We start with a nanobody that sits against a GntR family transcriptional regulator, with CDR3 lying across the target's helices, and CDR2 and part of the framework resting along an adjoining loop. All structures and binding effects here come from computer prediction rather than measurement.

The target sequence is: MLKPDWRDDTPIYRQLQDKIKAAILEGSLQEGEPLPSVRTVAVELGINPLTASKAYQELVAEGLVERQRGLGMFVKEGARHRLLEEERTHFLRVEWPGVLARIRLLGLDPRALLAALPDDGKDKSSDKEDRPSEKEQDG

The starting nanobody is: QWQLVESGGGLVQAGGSLRLSCTASGFTVSHNPMGWYRQTAGNEREWVAFIFTNGGIYYADSVKGRFTISRDNAKNTVYLQMNSLKPEDTAVYYCAATDVRRFRKSWGQGTPVTVSS

Computed backbone of the complex, before any changes:
């Protein structure tokens, strides 16, 4: 049986948190939507149930997920918006300046890099000449 | 590979009923969270109804009391019975399965539903 590709530099519960946050950001898990149980997650990912439980507890503490007594865990209303705003702010204020500084240290032109971005044609599953848009993925 | 095929969409008058079907292959519907979503032009897909492996069932507020999700494990199929349809229910309806290992969804092709006033 294949097991997930866990990194060694980060606790597994943190990596699970990150997977769930990414799913909320992508829209794979929508607000108000129920989440799989801790037991289901532990079995499917081959991890300790306490590890899965800790990840869910942290998501509750961050206000992204909530427990409804007797019903299970749900993506909290407003969670995607809050997470997206936090991630955008963090990227622009913390990560992007460092990336930009490195680009300039390497002698690269940021405007040239942005102009060279692949064109993401909207909802055509193609690389088109149009200016950037997201590629649709169907699974 | 997980595949989902929806059927049962069409044109119906307000107050009418439709039953959507979603047949799965490559996985077992009773062992994975299954859901119905809908999408109107210019908007993101929104979840409508969901059924978990333990039999827990959830509905969006806009459809409670009118829509019923169910599954037939022998046919590996999930249904959405839509009653008392309103023009605002007009959308493309998608079946989805949650792959818990990846926290990603596998989607069907969608089945259009039009409710005329």
């Amino acid at each position: 049986m294949l097991k997930p590709d866990w990194r060694d530099d980060t606790p597994i519960y943190r990596q699970l948190q990150d997977k769930i946050k990414a799913a909320i950001l992508e829209g794979s898990l929508q607000e108000g939507e129920p989440l799989p149980s801790v037991r289901t997650v532990a079995v499917e990912l081959g991890i300790n149930p306490l590890t899965a439980s800790k990840a869910y507890q942290e998501l509750v503490a961050e206000g992204l997920v909530e427990r409804q007594r007797g019903l299970g865990m749900f993506v909290k209303e407003g969670a995607r918006h809050r997470l997206l705003e936090e991630e955008r702010t963090h990227f622009l204020r913390v990560e992007w300046p460092g990336v930009l500084a490195r680009i300039r240290l390497l002698g690269l032109d940021p405007r040239a890099l942005l102009a060279a971005l692949p064109d993401d044609g909207k909802d055509k599953s193609s690389d088109k000449e149009d200016r950037p848009s997201e590629k649709e993925q169907d699974g | 590979q997980w595949q989902l095929v929806e059927s049962g969409g069409g044109l119906v008058q307000a107050g009418g009923s439709l039953r959507l079907s979603c047949t799965a292959s490559g996985f077992t519907v009773s062992h994975n969270p299954m859901g119905w979503y809908r999408q109107t032009a210019g908007n993101e897909r929104e979840w409508v109804a969901f059924i978990f492996t333990n039999g827990g069932i959830y509905y969006a507020d806009s459809v409670k009391g009118r829509f019923t999700i169910s599954r037939d494990n022998a046919k590996n199929t999930v249904y959405l019975q839509m009653n008392s349809l309103k023009p605002e229910d007009t959308a493309v309806y998608y079946c989805a399965a949650t792959d818990v290992r990846r926290f990603r969804k596998s989607w069907g092709q969608g089945t259009p539903v039009t409710v005329s006033s």

Numbering runs sequentially along each chain, not by an antibody scheme. In CDR3, F103 rests in a hydrophobic patch, while R104 and K105 form salt bridges with target E26 and E33. In CDR2, F50, F52 and Y58 gather around target P34. Each mutant is compared with the reference, the best design so far, and a mutation is kept only if it improves on it.

We begin in CDR3 with T98H, which is predicted to weaken binding. The threonine has no stable partner, whereas histidine reaches target P36, and binder F103 picks up target L45. These added contacts don't explain the setback.

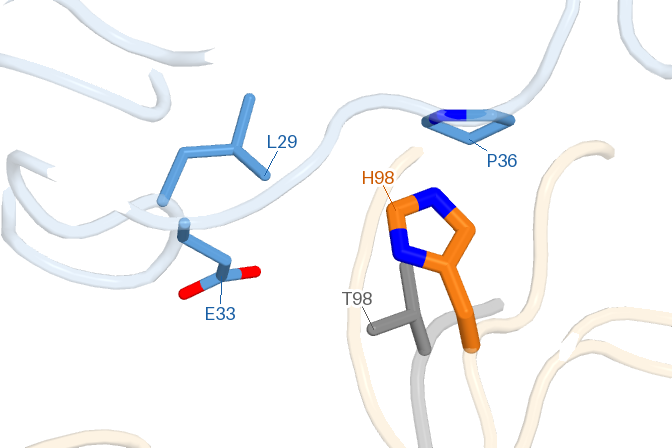
T98H, with the old side chain in gray, the new one in orange, and target L29, E33 and P36 in blue. The close-ups each come from a single predicted structure, whose polar contacts are dashed; the discussion ignores those that don't recur across predictions.

Further along the loop, F103R is predicted to be severely damaging. Phenylalanine lies against target L16, I20 and P36, and with arginine the nanobody has no reliable placement. A charge is probably hard to bury among these nonpolar side chains.

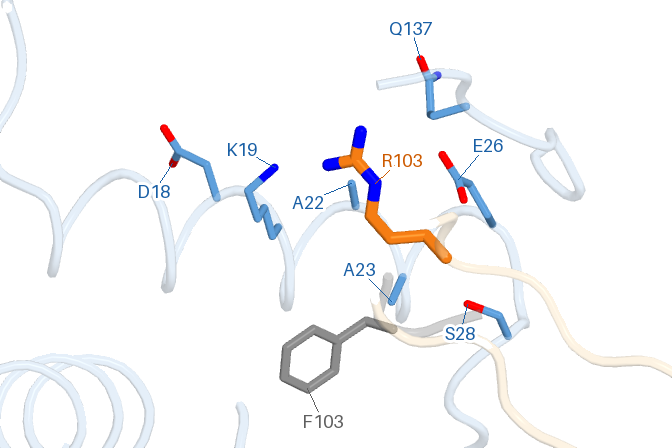
F103R with target residues including K19, A22, A23 and E26.

With F103H, predicted affinity is far lower, and again the bound arrangement is uncertain. Histidine keeps a flat ring, but it may be too small and polar for the patch that phenylalanine covers.

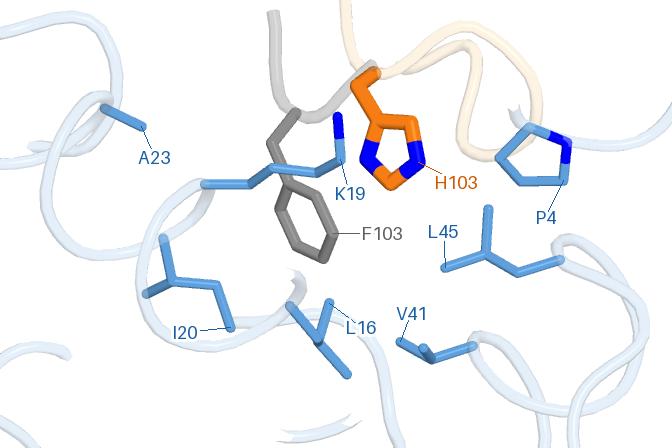
F103H among target residues including L16, I20 and V41.

F103L is inferior by the score, though less drastically. Leucine leans on target K19 instead of L16, I20 and P36. Being hydrophobic seems to be only part of the job, and the ring's size and shape probably matter too.

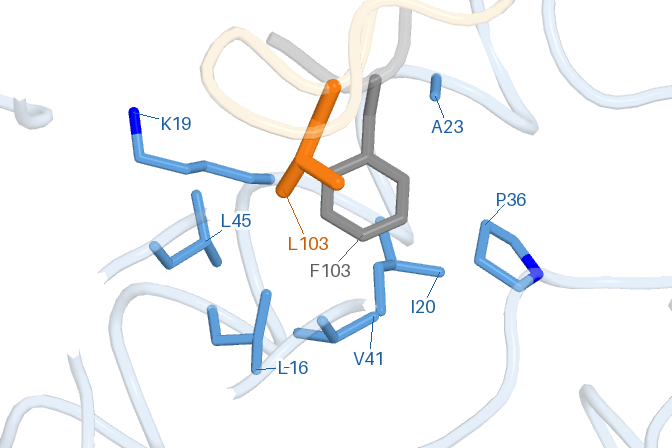
F103L near target L16, K19, I20 and P36.

F103E is predicted to destabilize the complex greatly, and no dependable binding geometry emerges. Both signs of charge fare badly here, consistent with the cost of stripping water from a charged group in a greasy site.

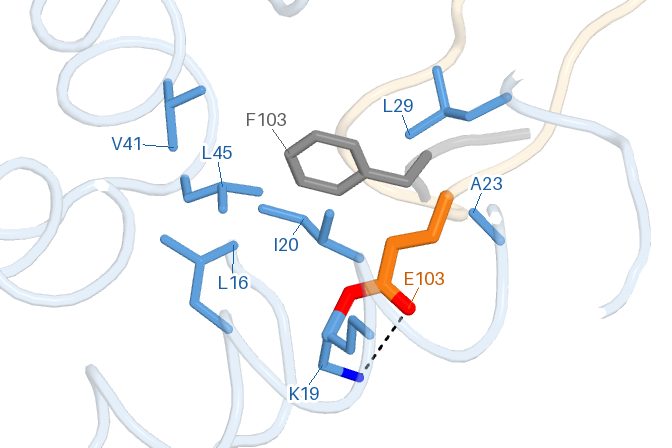
F103E with target residues including L16, I20 and L29.

Still in CDR3, R101P is predicted to be tolerated, with no clear gain. Arginine hydrogen-bonds to the target backbone at L2 and E44 and touches L45. Proline simply rests on target L2, and binder V100 loses target V41. Perhaps a stiffer loop offsets those losses.

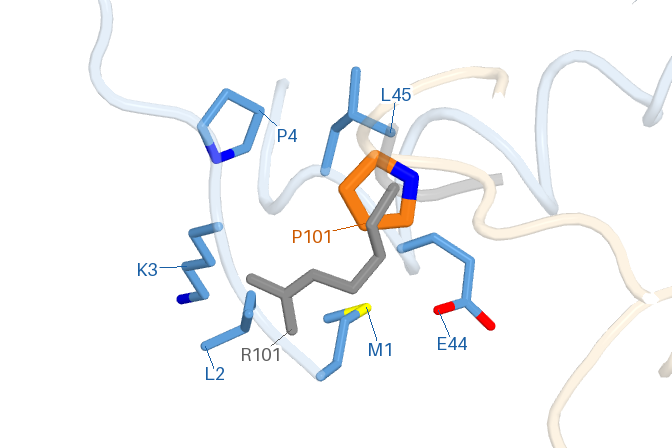
R101P beside target L2, P4, E44 and L45.

Over in CDR2, Y58F leaves predicted affinity about where it is. Removing the hydroxyl costs a hydrogen bond to the backbone of target L71, but the ring still meets P34, L71 and F74. That packing appears to be what counts. The starting design remains the reference.

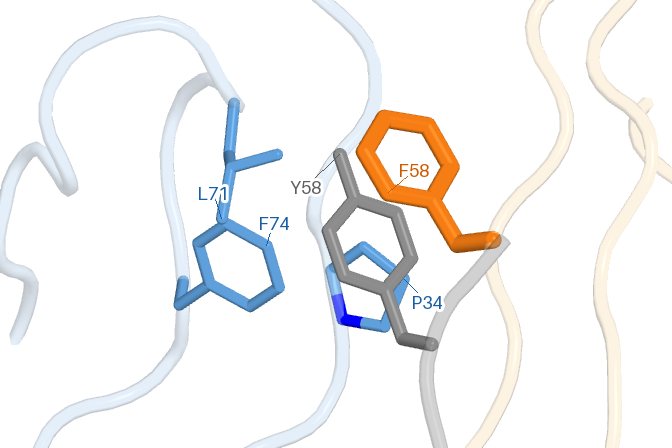
Y58F against target P34, L71 and F74.

Back in CDR3, R102T is predicted to strengthen binding. Arginine has no lasting contact, and threonine only grazes target K19 and A23. Next door, however, binder F103 gains a backbone hydrogen bond to target S28 and packing against L29, so the benefit may come from how the loop settles. This mutant becomes the reference.

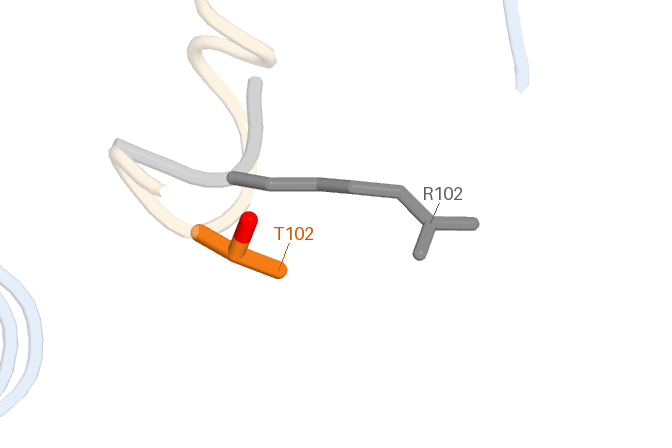
R102T, with no target residue near enough to be drawn.

On that background, R101I lowers predicted affinity. In the new reference, arginine lies along target M1, L2, P4 and L45, hydrogen-bonds to the L2 backbone, and bonds through its own backbone to target K19. Isoleucine keeps most of the packing but neither bond, and binder F103 loses its bond to target S28. A branched side chain may seat the loop less well.

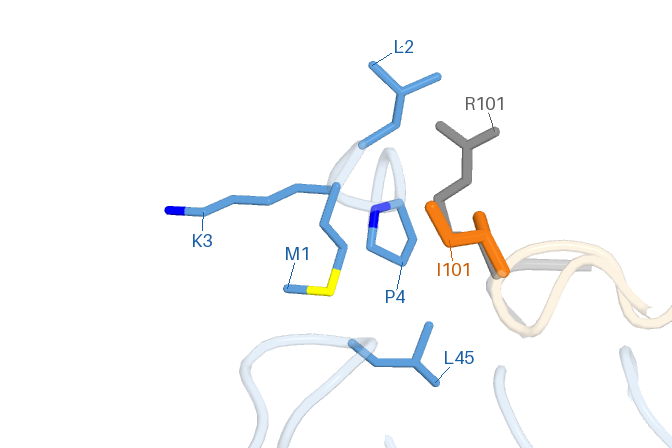
R101I with target M1, L2, P4 and L45.

T102E is level with the reference by the score. Where threonine only brushes the surface, glutamate forms a salt bridge with target K19, and the binder's framework E44 pairs with target R80. But binder F103 gives up its bond to target S28, so gains and losses may cancel. We keep threonine.

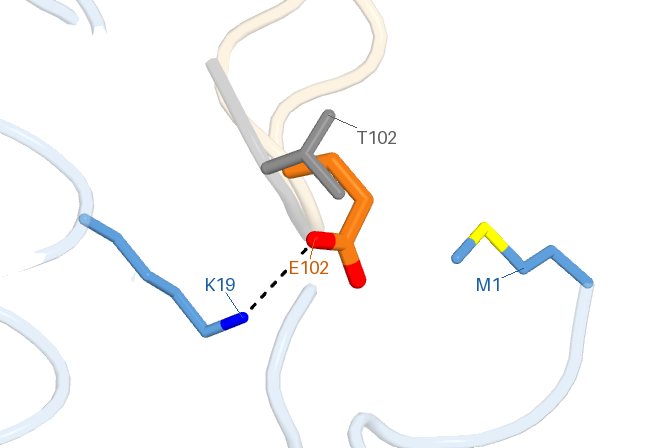
T102E alongside target M1 and K19.

At the end of CDR3, K105H is predicted to destabilize the complex. Histidine preserves lysine's hydrogen bonds with target S28, but the salt bridge to target E33 becomes a plain hydrogen bond, and binder F103 loses its own bond to S28. A mostly neutral ring is probably a poorer partner for that glutamate.

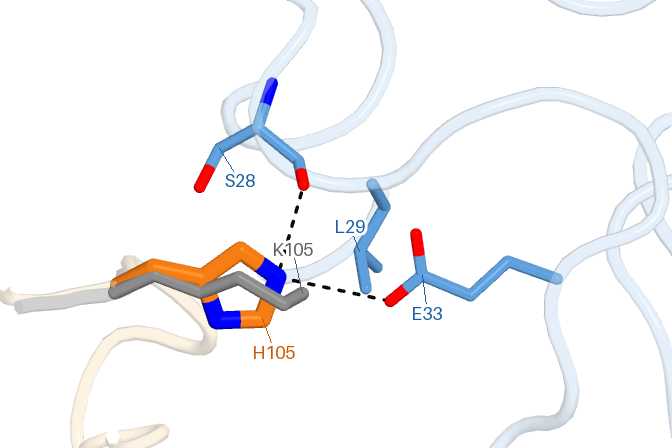
K105H next to target S28, L29 and E33.

R101D comes out inferior by the score. The backbone bond to target K19 survives, but arginine's packing and its bond to target L2 disappear. The aspartate also sits close to target D5, where the like charges presumably repel.

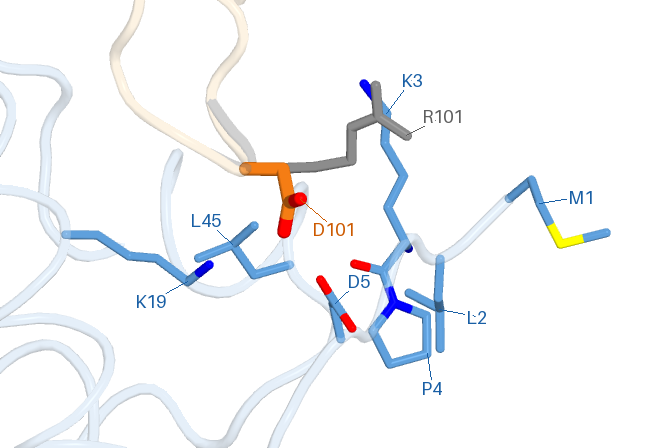
R101D with target residues including L2, P4, D5 and K19.

K105D is predicted to weaken binding sharply. The nanobody cannot be placed with confidence, so we can only reason from the old contacts: a negative charge replaces the lysine that pairs with target E33, plausibly turning attraction into repulsion.

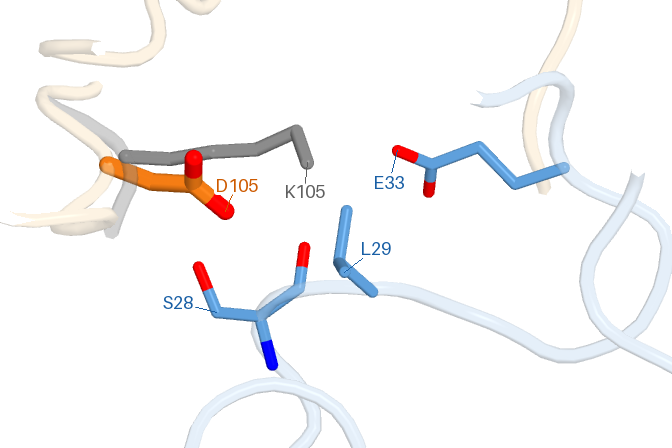
K105D laid onto the reference's pose, with target S28, L29 and E33.

For R101V, predicted affinity is lower. Valine retains target P4 and the backbone bond to K19, but lets go of M1, L2 and L45. As with isoleucine, binder F103 loses its bond to target S28, again suggesting that branching near the backbone disturbs the loop.

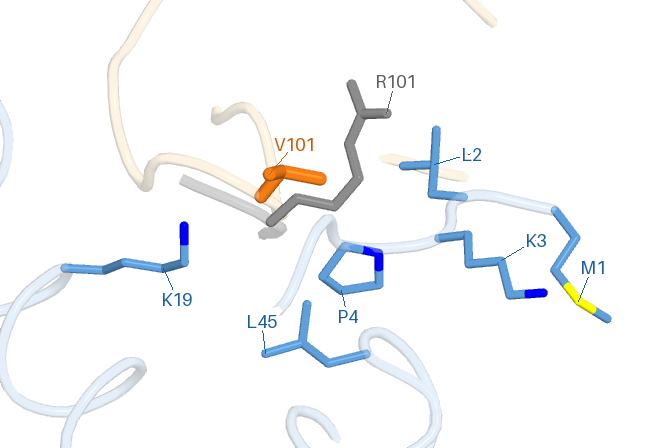
R101V near target L2, P4, K19 and L45.

In CDR2, T53S is predicted to be advantageous. Serine keeps the hydroxyl and drops a methyl group, and in this comparison both residues merely skim target T40 and E44. The contacts offer no explanation for the gain. T53S joins R102T in the reference.

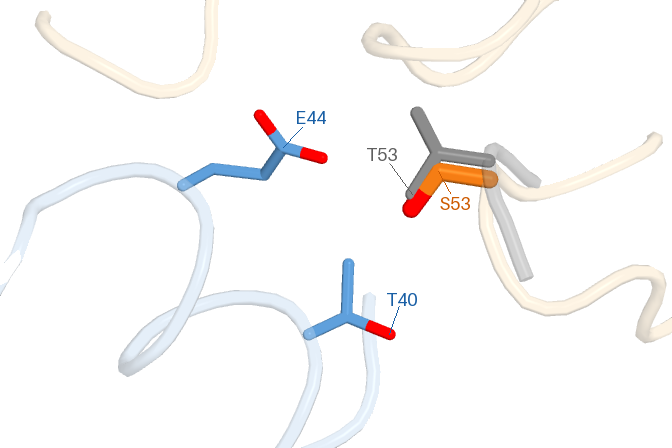
T53S beside target T40 and E44.

Moving to CDR1, H31N is predicted to be damaging. Histidine hydrogen-bonds to target E44, while asparagine hardly reaches it. Asparagine can donate such a bond too, so its shorter reach is the likely problem.

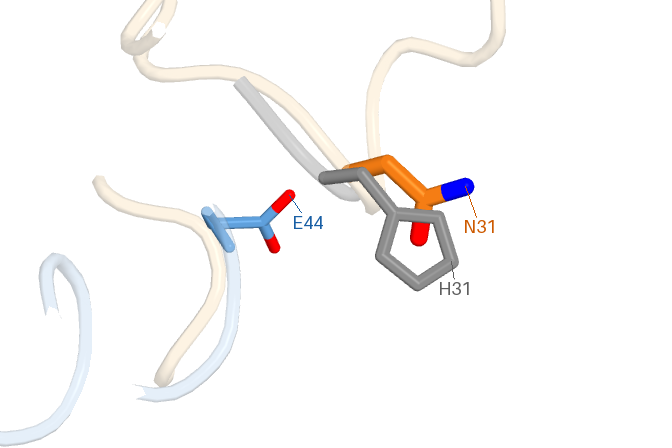
H31N with target E44.

In CDR3, R104M is predicted to stabilize the complex. Arginine's salt bridge with target E26 gives way to methionine packing against A22, A23 and E26, while binder W47 loses touch with target G32. The alanines offer a nonpolar stretch of helix, and covering it may be worth more than the charge pair. We keep this mutation.

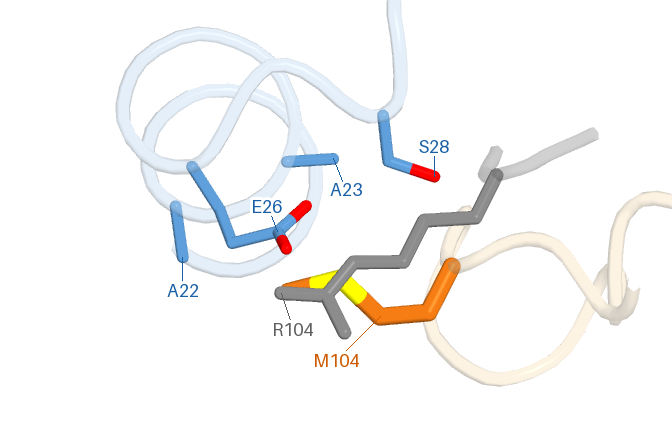
R104M against target A22, A23, E26 and S28.

The best design of the series is therefore T53S+R102T+R104M. Its predicted affinity is far higher than that of the starting nanobody, and its interface is modelled with confidence. In this model, binder S53 joins H31 in hydrogen-bonding to target E44, and binder N54 bonds to target T40.

Its sequence is: QWQLVESGGGLVQAGGSLRLSCTASGFTVSHNPMGWYRQTAGNEREWVAFIFSNGGIYYADSVKGRFTISRDNAKNTVYLQMNSLKPEDTAVYYCAATDVRTFMKSWGQGTPVTVSS

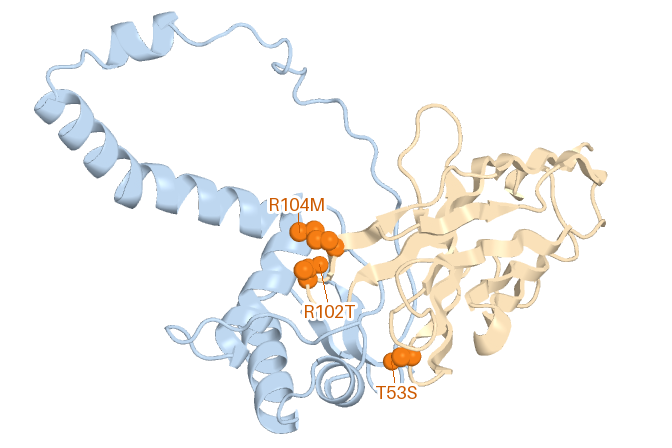
The whole final complex, with the target in pale blue, the nanobody in pale orange, and the side chains changed by T53S+R102T+R104M as orange spheres.

So what does this target want from a binder? Above all, the predictions favor phenylalanine at 103 for the hydrophobic patch of target L16, I20, L29 and P36, and lysine at 105 for target E33. They also favor histidine at 31 to reach target E44, and methionine at 104 to cover target A22 and A23. Aromatic rings surround target P34, and the one at 58 appears able to spare its hydroxyl.

At the edges, the predictions prefer serine to threonine at 53, and threonine to arginine at 102, where glutamate does about as well as threonine. Arginine suits 101, with proline comparable in the starting background. The things to avoid are charged or smaller side chains at 103, loss or especially reversal of the positive charge at 105, and aspartate or a beta-branched residue at 101.